Biochemist: The target is a DUF5678 domain-containing protein from a Chloroflexota bacterium.

Target sequence: MQTIVVEPKVFEDLQREAQSQARNVNELVNETLANYLKARRHERIQDEIRAYIALHAKLKEKYLGEWVAIYEHQLVDHDPETINLYRRVRAKYGNAPVLIRQVEPEPDSIIWVRTPSTGKIVLIA

Starting antibody Fv, each chain numbered sequentially: VH: QVQLQQSGTELMRPGASVKISCKAFGYTSTDYYINWMKQRPGQGLDWIGYIRLSSGVKTNNRKFKGKATLTVDRSSSTAYMELSSLTSEDSAVYYCARGEYYDLYSDYWGQGTLVTVSA VL: DIVLTQSPTYLAVSLGQRATISCRASESVDFNGDTYMHWYQQKPGQPPKLLIYRASNLQSGIPARFSGSGSRTDFTLTINPVETDDVATYYCQQNVLFHATFGSGTKLEIK

Modelled complex:
């Protein structure tokens, strides 16, 4: 069991919020923190996707159709078979945010869709 | 509504090859993964592989390497699976199913294609 | 390959009761904060139908009496209450990193 210190004002506000939702304050806090950490992990993976895009020309030359692992903006491993790569990545990096993906002819990992005249572009693989 | 239409029943002899089609309707994006599954009568499901419709990039289950060849025709939104060197062990219903980019599960399935291999 | 072990193989449940089906993976199917375990229903002569995706998300058009839970290696499909329309075979499936395997199936019957 781990403990953290919460300032009295923040704790009081959390208790009021939990009560307004008819929930236990511990449940509210743990769920909120879990959601925050999940969002932070997804943000780190987006950064690795940008690194993959930057590396794509070089990756395509050697590893087209293979699987690559990108971590801290660098190629750290590759394998023709995703399960072998996955096992090595899990063994070496644990739960760290490692991008694993197949090297495609084009650099995107998300599908591009046309947006309204607002100019916003959404990547969809 | 997305629909996958597979080609019809195939009655084949040992040693022959057969090519099964899977055509997508009702969805405007061509960027799917098409999964292929094998199911022998009264048995469970074996994943054969997938192919990305937009790029032709694919992965096969090692158990089907050399047996199944996956291809796509982007212009007709059709995926194909060719089974070579047929034996009685290849007699099964074969399914194609759509895998979306963000959700790598099969949400829409074709009706299945029965392949029967007999002497 | 990640092996999925389903239990029980056969399940007989009284109409209106709860059915619980387990799926255990030989390796974690959680990766980068997501869970890659899914559940399908298959009736004789029909293709499988997706019930639950990513462990706990109910597919559109599936009755709320179906639910899923679990993470990493241990997963559960729950049907509550069981209705006659639920007589079918149920499969779990993982596809972490685009490498899919299926459980051997659980046949549900009304008793």
């Amino acid at each position: 069991m781990q403990t953290i210190v919460v300032e009295p004002k923040v704790f009081e506000d959390l208790q009021r919020e939990a009560q307004s939702q008819a929930r236990n304050v511990n449940e509210l806090v743990n769920e909120t923190l879990a959601n925050y950490l999940k969002a932070r992990r997804h943000e780190r993976i987006q950064d690795e996707i940008r690194a993959y895009i930057a590396l794509h020309a070089k990756l395509k030359e050697k590893y087209l159709g293979e699987w690559v692992a990108i971590y801290e903006h660098q190629l750290v491993d590759h394998d023709p078979e995703t399960i072998n790569l996955y096992r090595r990545v899990r063994a070496k990096y644990g739960n760290a945010p490692v991008l694993i993906r197949q090297v495609e002819p084009e650099p995107d990992s998300i599908i591009w869709v046309r947006t309204p005249s607002t100019g916003k572009i959404v990547l969809i693989a | 509504q997305v629909q996958l239409q597979q080609s019809g029943t195939e009655l084949m002899r040992p040693g022959a090859s057969v090519k099964i089609s899977c055509k997508a309707f009702g969805y405007t994006s061509t960027d799917y993964y098409i999964n292929w599954m094998k199911q022998r009568p009264g048995q469970g499901l074996d994943w054969i592989g997938y192919i990305r419709l937009s790029s032709g990039v694919k992965t096969n289950n090692r158990k089907f390497k050399g047996k199944a060849t996956l291809t796509v025709d982007r212009s007709s939104s059709t995926a194909y699976m060719e089974l070579s060197s047929l034996t009685s062990e290849d007699s099964a219903v074969y399914y194609c199913a759509r895998g979306e980019y963000y959700d790598l599960y099969s949400d829409y399935w074709g009706q299945g294609t029965l392949v029967t291999v007999s002497a | 390959d990640i092996v999925l072990t389903q239990s029980p193989t056969y399940l007989a449940v009284s109409l209106g009761q709860r059915a619980t089906i387990s799926c255990r993976a030989s390796e974690s199917v959680d990766f980068n904060g997501d869970t890659y375990m899914h559940w399908y229903q298959q009736k004789p002569g029909q293709p499988p139908k997706l019930l639950i995706y990513r462990a706990s998300n109910l597919q559109s058009g599936i009755p709320a009496r179906f639910s899923g839970s679990g993470s990493r290696t241990d997963f559960t499909l729950t049907i509550n209450p069981v209705e006659t329309d639920d007589v079918a075979t149920y499969y779990c499936q993982q596809n972490v990193l685009f490498h899919a395997t299926f459980g051997s199936g659980t046949k549900l019957e009304i008793k």

Structural biologist: Every structure here is predicted, and each verdict on binding comes from scoring those structures, not from measurement.

Biochemist: The first candidate makes VH R52F and S55T in CDR-H2. R52 forms a salt bridge with target E104, and S55 hydrogen-bonds to it. What happens?

Structural biologist: The pair is computed to be strongly unfavorable, with no reliable binding pose. Phenylalanine cannot pair with a carboxylate, which may be the problem, though either edit could contribute. The start remains the running best.

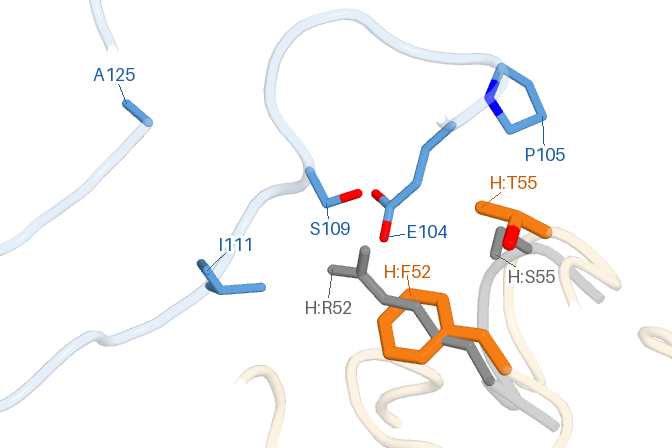
VH R52F and S55T near target E104 and P105, with old side chains gray, new ones orange and target residues blue. The close-ups each come from a single predicted structure, whose polar contacts are dashed; the text goes by what most predictions agree on, which may be fewer bonds.

Biochemist: What about VH S55D with VL F31M? S55 bonds to target E104, while F31, in CDR-L1, rests against target Y86, R90 and I100.

Structural biologist: That is far inferior by the score, and its placement is uncertain. Aspartate would bring negative charge beside E104, and methionine lacks a flat aromatic face. Either could hurt.

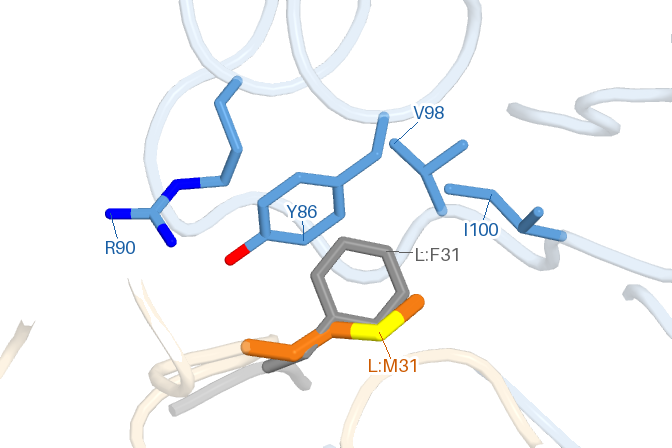
VL F31M with target Y86, R90 and I100.

Biochemist: Next are VH Y101G and Y102T, with VL F98D. Neither CDR-H3 tyrosine touches the target consistently, and F98 lies against target W67.

Structural biologist: These are computed to be unfavorable, and no dependable pose emerges. Aspartate is probably a poor partner for a tryptophan ring, and glycine may also loosen CDR-H3.

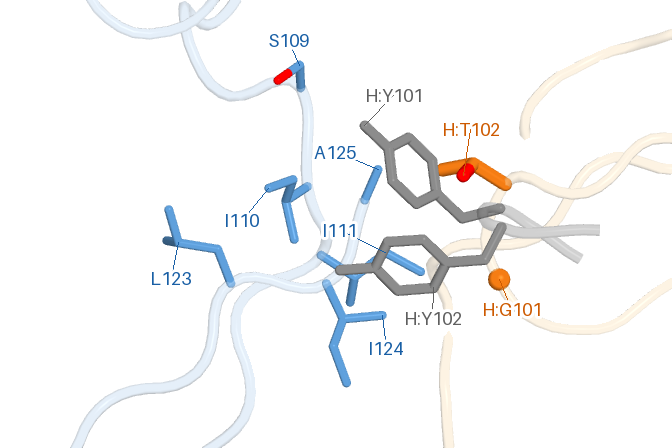
VH Y101G and Y102T, overlaid on the earlier pose, near target I110, I111 and L123.

Biochemist: Suppose we take VH R52W and VL L97K. R52 pairs with target E104. L97 nestles against target Y86 and I100, its backbone bonding to T82.

Structural biologist: The score puts this far below the running best, without a trustworthy pose. Once more an aromatic replaces the salt bridge, while lysine would push a charge into a hydrophobic contact. Their effects cannot be separated.

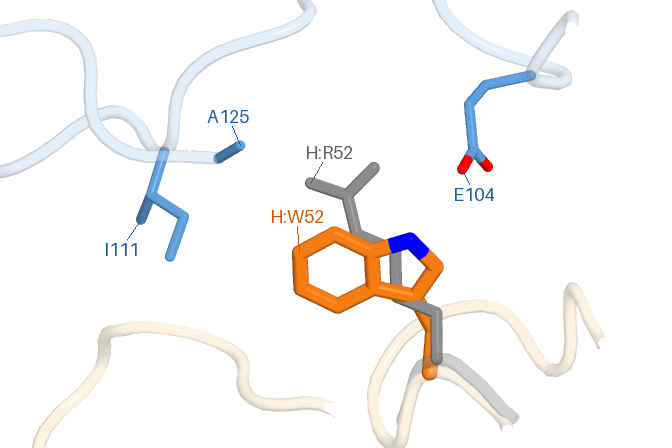
VH R52W, overlaid on the earlier pose, near target E104 and I111.

Biochemist: And VH Y50F with S55T? Y50 leans on target W67 and hydrogen-bonds to Q102, and S55 bonds to E104.

Structural biologist: This is computed to be about neutral, so we keep the start. F50 still meets W67 but loses the Q102 bond, and T55 only grazes E104. Both bonds seem expendable here, which points to R52F as the main trouble in the first candidate.

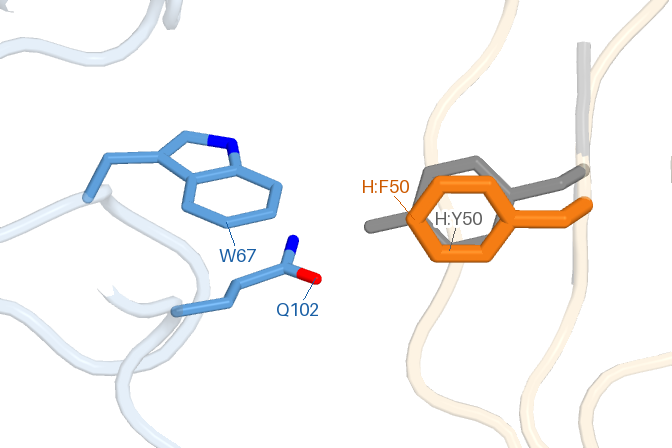
VH Y50F with target W67 and Q102.

Biochemist: Now VL F31A and N32L. F31 covers target Y86, R90 and I100, while N32 touches target I45 and bonds to the V98 backbone.

Structural biologist: They are computed to be very unfavorable, leaving the binding mode unresolved. Alanine gives up the ring and leucine's side chain cannot hydrogen-bond, so two neighboring anchors probably go at once.

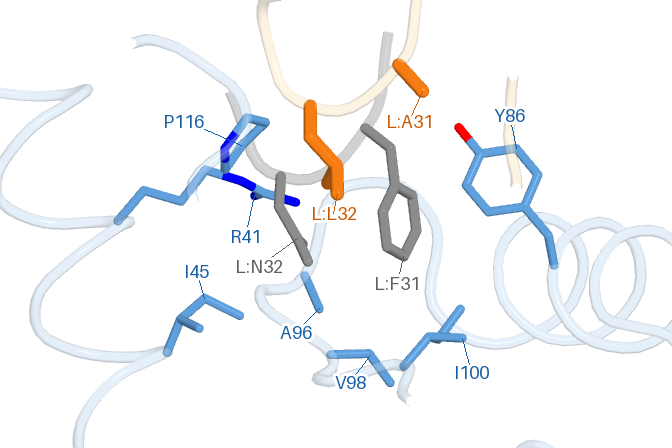
VL F31A and N32L among target I45, Y86, V98 and I100.

Biochemist: How do VH K58W and VL D34N fare? K58 bonds to target Q102 through its backbone. D34 has a salt bridge to target K38 and a hydrogen bond to H42.

Structural biologist: They are markedly inferior by the score, with no convincing pose. Asparagine keeps the shape but drops the charge, which may matter beside a lysine. Tryptophan's bulk could also interfere.

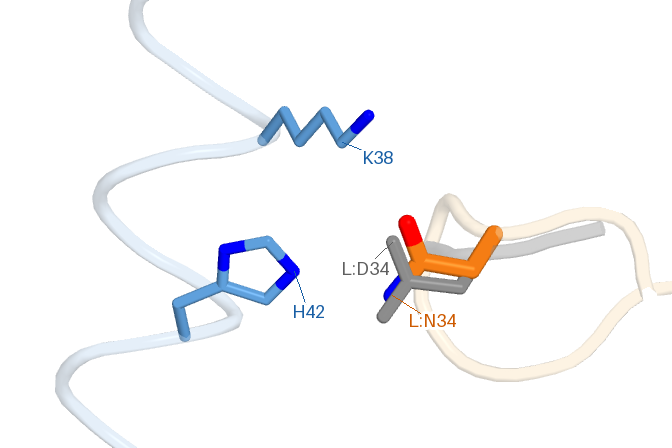
VL D34N, overlaid on the earlier pose, with target K38 and H42.

Biochemist: Consider VH Y101Q with VL S28N. Y101 has no consistent partner, and the S28 backbone bonds to target Y86.

Structural biologist: The score is essentially unchanged, and the start stays. Q101 likewise finds no lasting contact, and N28 keeps the bond, as one might expect when the backbone makes it. VL F31 loses contact with target R90, at no evident net cost.

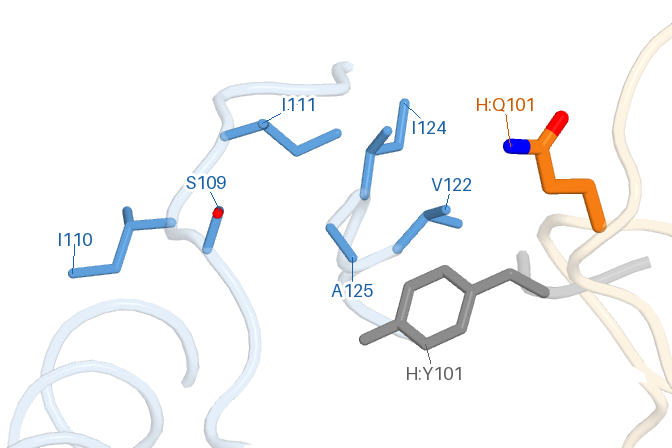
VH Y101Q near target I110, I111 and V122.

Biochemist: Then comes VH S55T with VL E27R. S55 bonds to target E104, and E27 forms a salt bridge with target R87.

Structural biologist: That combination is computed to be highly unfavorable, and the pose is unreliable. Since S55T is tolerated alongside Y50F, the likelier cause is E27R, which would set one arginine against another.

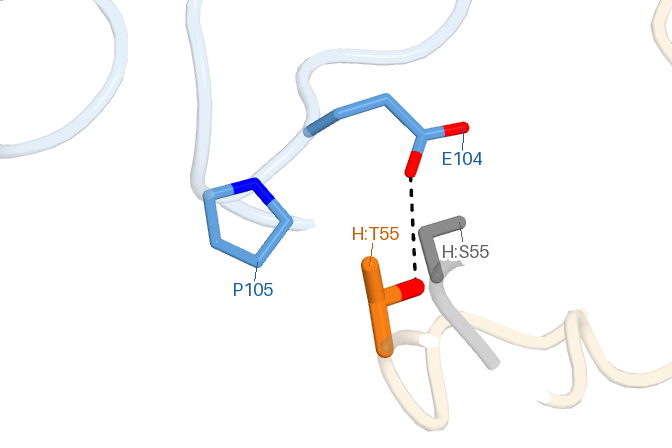
VH S55T with target E104 and P105.

Biochemist: What of VH Y102F and VL F98H? Y102 lacks a steady contact, and F98 sits on target W67.

Structural biologist: This pair is superior by the score and becomes the running best. F102 packs against target W112 and I121, and H98 keeps a ring on W67. VL R54 gains a bond to the target G119 backbone, while VH Y50 loses its bond to Q102. The added hydrophobic contact may help, though neither edit is isolated.

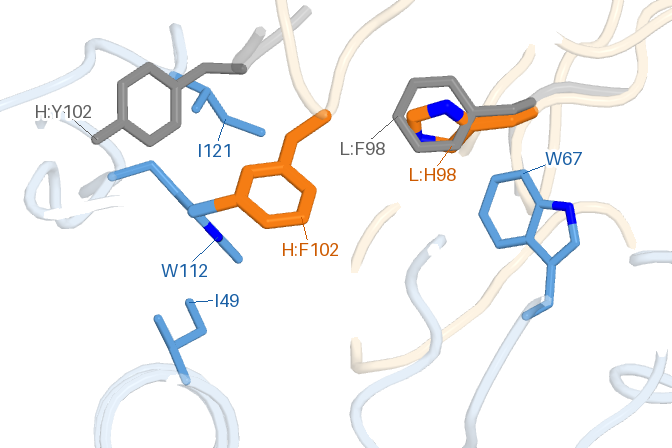
VH Y102F and VL F98H, with the old binder overlaid on the new pose, near target W67, W112 and I121.

Biochemist: From there, take VH D31F and VL D34Q. D31 has no regular partner, and D34 now forms a salt bridge with target R114.

Structural biologist: The result is much inferior by the score, with no credible pose. This again removes the charge at VL 34, suggesting that an acid suits this basic patch, though each such edit has a companion that could share the blame.

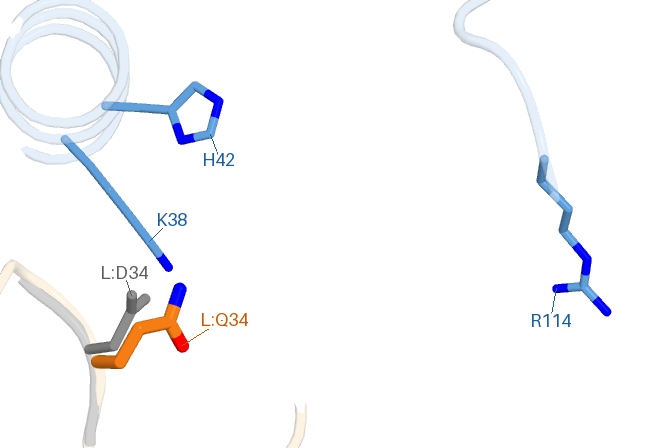
VL D34Q with target K38, H42 and R114.

Biochemist: Next, VH F102Y restores the tyrosine, together with VL L97S. F102 touches target W112 and I121. L97 contacts target Y86 and I100, with its backbone bond to T82.

Structural biologist: These are computed to be favorable, and we carry both forward. Y102 stays on W112, though not I121, so that contact does not require phenylalanine. S97 keeps the T82 bond and lies against I83 and Y86. The contacts do not clearly explain the gain.

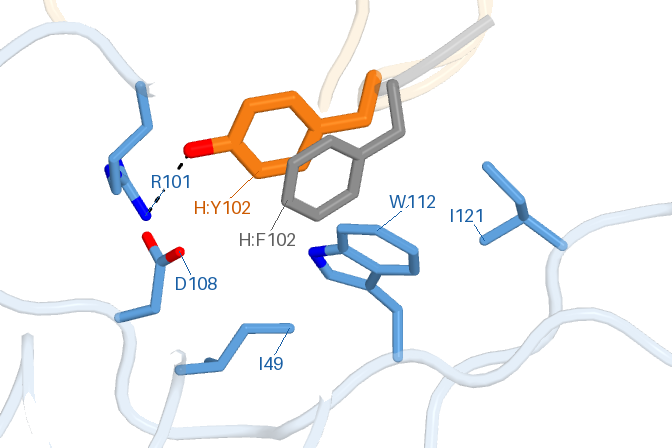
VH F102Y near target D108, W112 and I121.

Biochemist: And VH K58E with VL S97F? The K58 backbone bonds to target Q102. S97 bonds to target T82 and touches I83 and Y86.

Structural biologist: They come out level by the score, so neither is kept. E58 has no steady contact, and VH R62 loses its salt bridge to target E81. F97 retains T82 and Y86. VL 97 seems to accept uncharged residues of quite different sizes, perhaps because its bond uses the backbone.

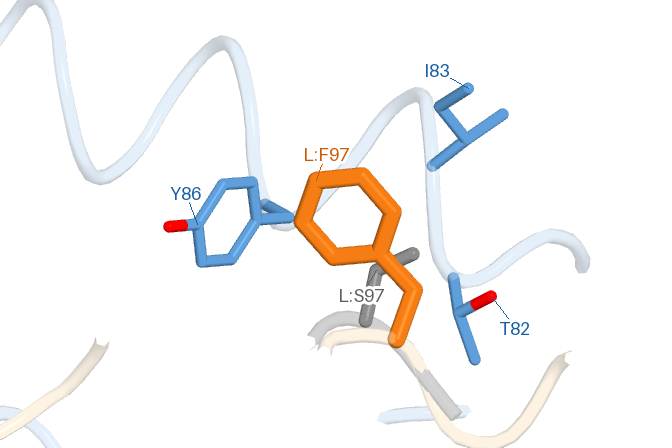
VL S97F with target T82, I83 and Y86.

Biochemist: Now VH Y50L and D103E, plus VL R54Q. Y50 rests on target W67. D103 pairs with target R114 and touches I121. R54 bonds to the target G119 backbone but also lies against the like-charged R114.

Structural biologist: The net effect is computed to be neutral, and the running best stands. L50 and Q54 make no consistent contacts, and E103 merely brushes target K120 and I121. Relieving arginine repulsion might offset the losses, or those contacts may contribute little.

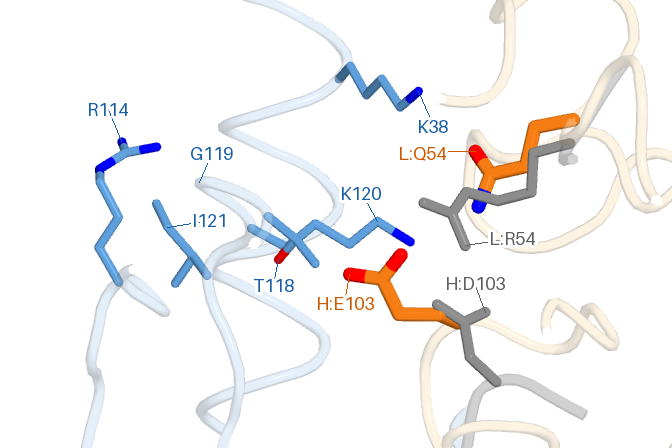
VH D103E and VL R54Q near target R114, G119, K120 and I121.

Biochemist: What happens with VH V57S and VL G33L? V57 lies across target Q102, E104 and P105, while G33 scarcely reaches target K38 and R41.

Structural biologist: The score makes this superior, so it is the new running best. S57 hydrogen-bonds to E104, and L33 packs along the target helix at L37, K38 and R41. VL N32 gains a bond to target R41, and VH Y102 gains bonds to target D108 and R114, although VL D34 packs less against R114. Leucine plausibly fills empty space while serine gives the carboxylate another donor.

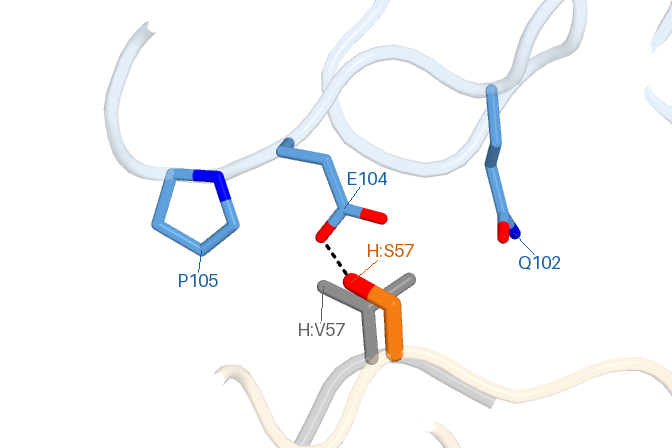
VH V57S with target Q102, E104 and P105.

Biochemist: Take VH K58T with VL F31W and D34E. K58 has its backbone bond to target Q102. F31 now contacts target Y86, V89 and I100, and D34 bonds to target H42 and pairs with R114.

Structural biologist: Together they are computed to be favorable, and all are kept. W31 adds target R90 to its contacts. E34 retains the H42 bond and rests against R114, without a clear salt bridge. T58 only skims Q102, and VL Y53 loses a bond to the target T118 backbone. The larger ring may cover this patch better, but the credit cannot be divided.

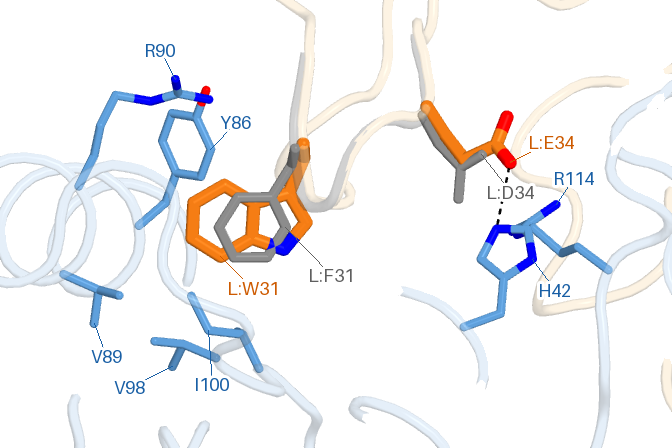
VL F31W and D34E among target H42, Y86, V89, R90, I100 and R114.

Biochemist: Which design is best overall?

Structural biologist: That last one, carrying VH V57S and K58T with VL F31W, G33L, D34E, L97S and F98H. It is far superior to the start by the score, and its interface is predicted with confidence.

Final sequence: VH: QVQLQQSGTELMRPGASVKISCKAFGYTSTDYYINWMKQRPGQGLDWIGYIRLSSGSTTNNRKFKGKATLTVDRSSSTAYMELSSLTSEDSAVYYCARGEYYDLYSDYWGQGTLVTVSA VL: DIVLTQSPTYLAVSLGQRATISCRASESVDWNLETYMHWYQQKPGQPPKLLIYRASNLQSGIPARFSGSGSRTDFTLTINPVETDDVATYYCQQNVSHHATFGSGTKLEIK

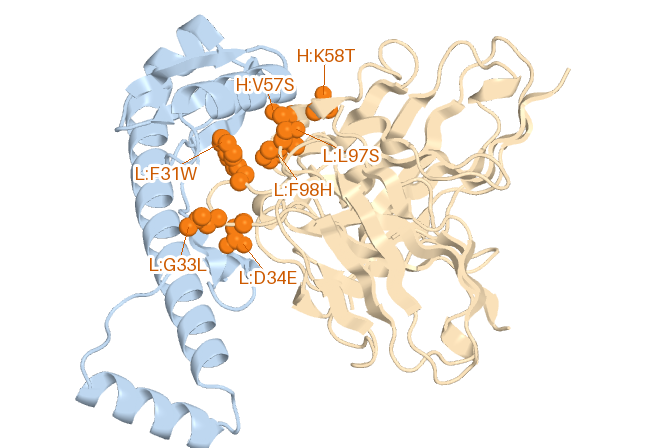
The whole final complex, with the target pale blue, the binder pale orange and side chains that differ from the start as orange spheres.

Biochemist: So what does this target want from a binder?

Structural biologist: Allowing for edits made in groups, the predictions favor a closely fitted CDR-L1. That means a large aromatic at VL 31 against target Y86, V89, R90 and I100, a hydrogen-bonding VL N32, and a hydrophobic VL 33 along the L37 to R41 helix. Acids suit VL 27, facing target R87, and VL 34, near target H42 and R114.

They also favor VH R52 pairing with target E104 and D108, supported by serines at VH 55 and 57. Rings belong at VH 102 on target W112 and VL 98 on target W67, with a small uncharged VL 97 by target T82 and Y86. VH 50 and 101 and VL 28 look more forgiving.

The predictions argue against aromatics at VH 52, reversing the charge at VL 27, neutralizing VL 34, removing the ring at VL 31, or putting lysine at VL 97 or aspartate at VL 98 or VH 55.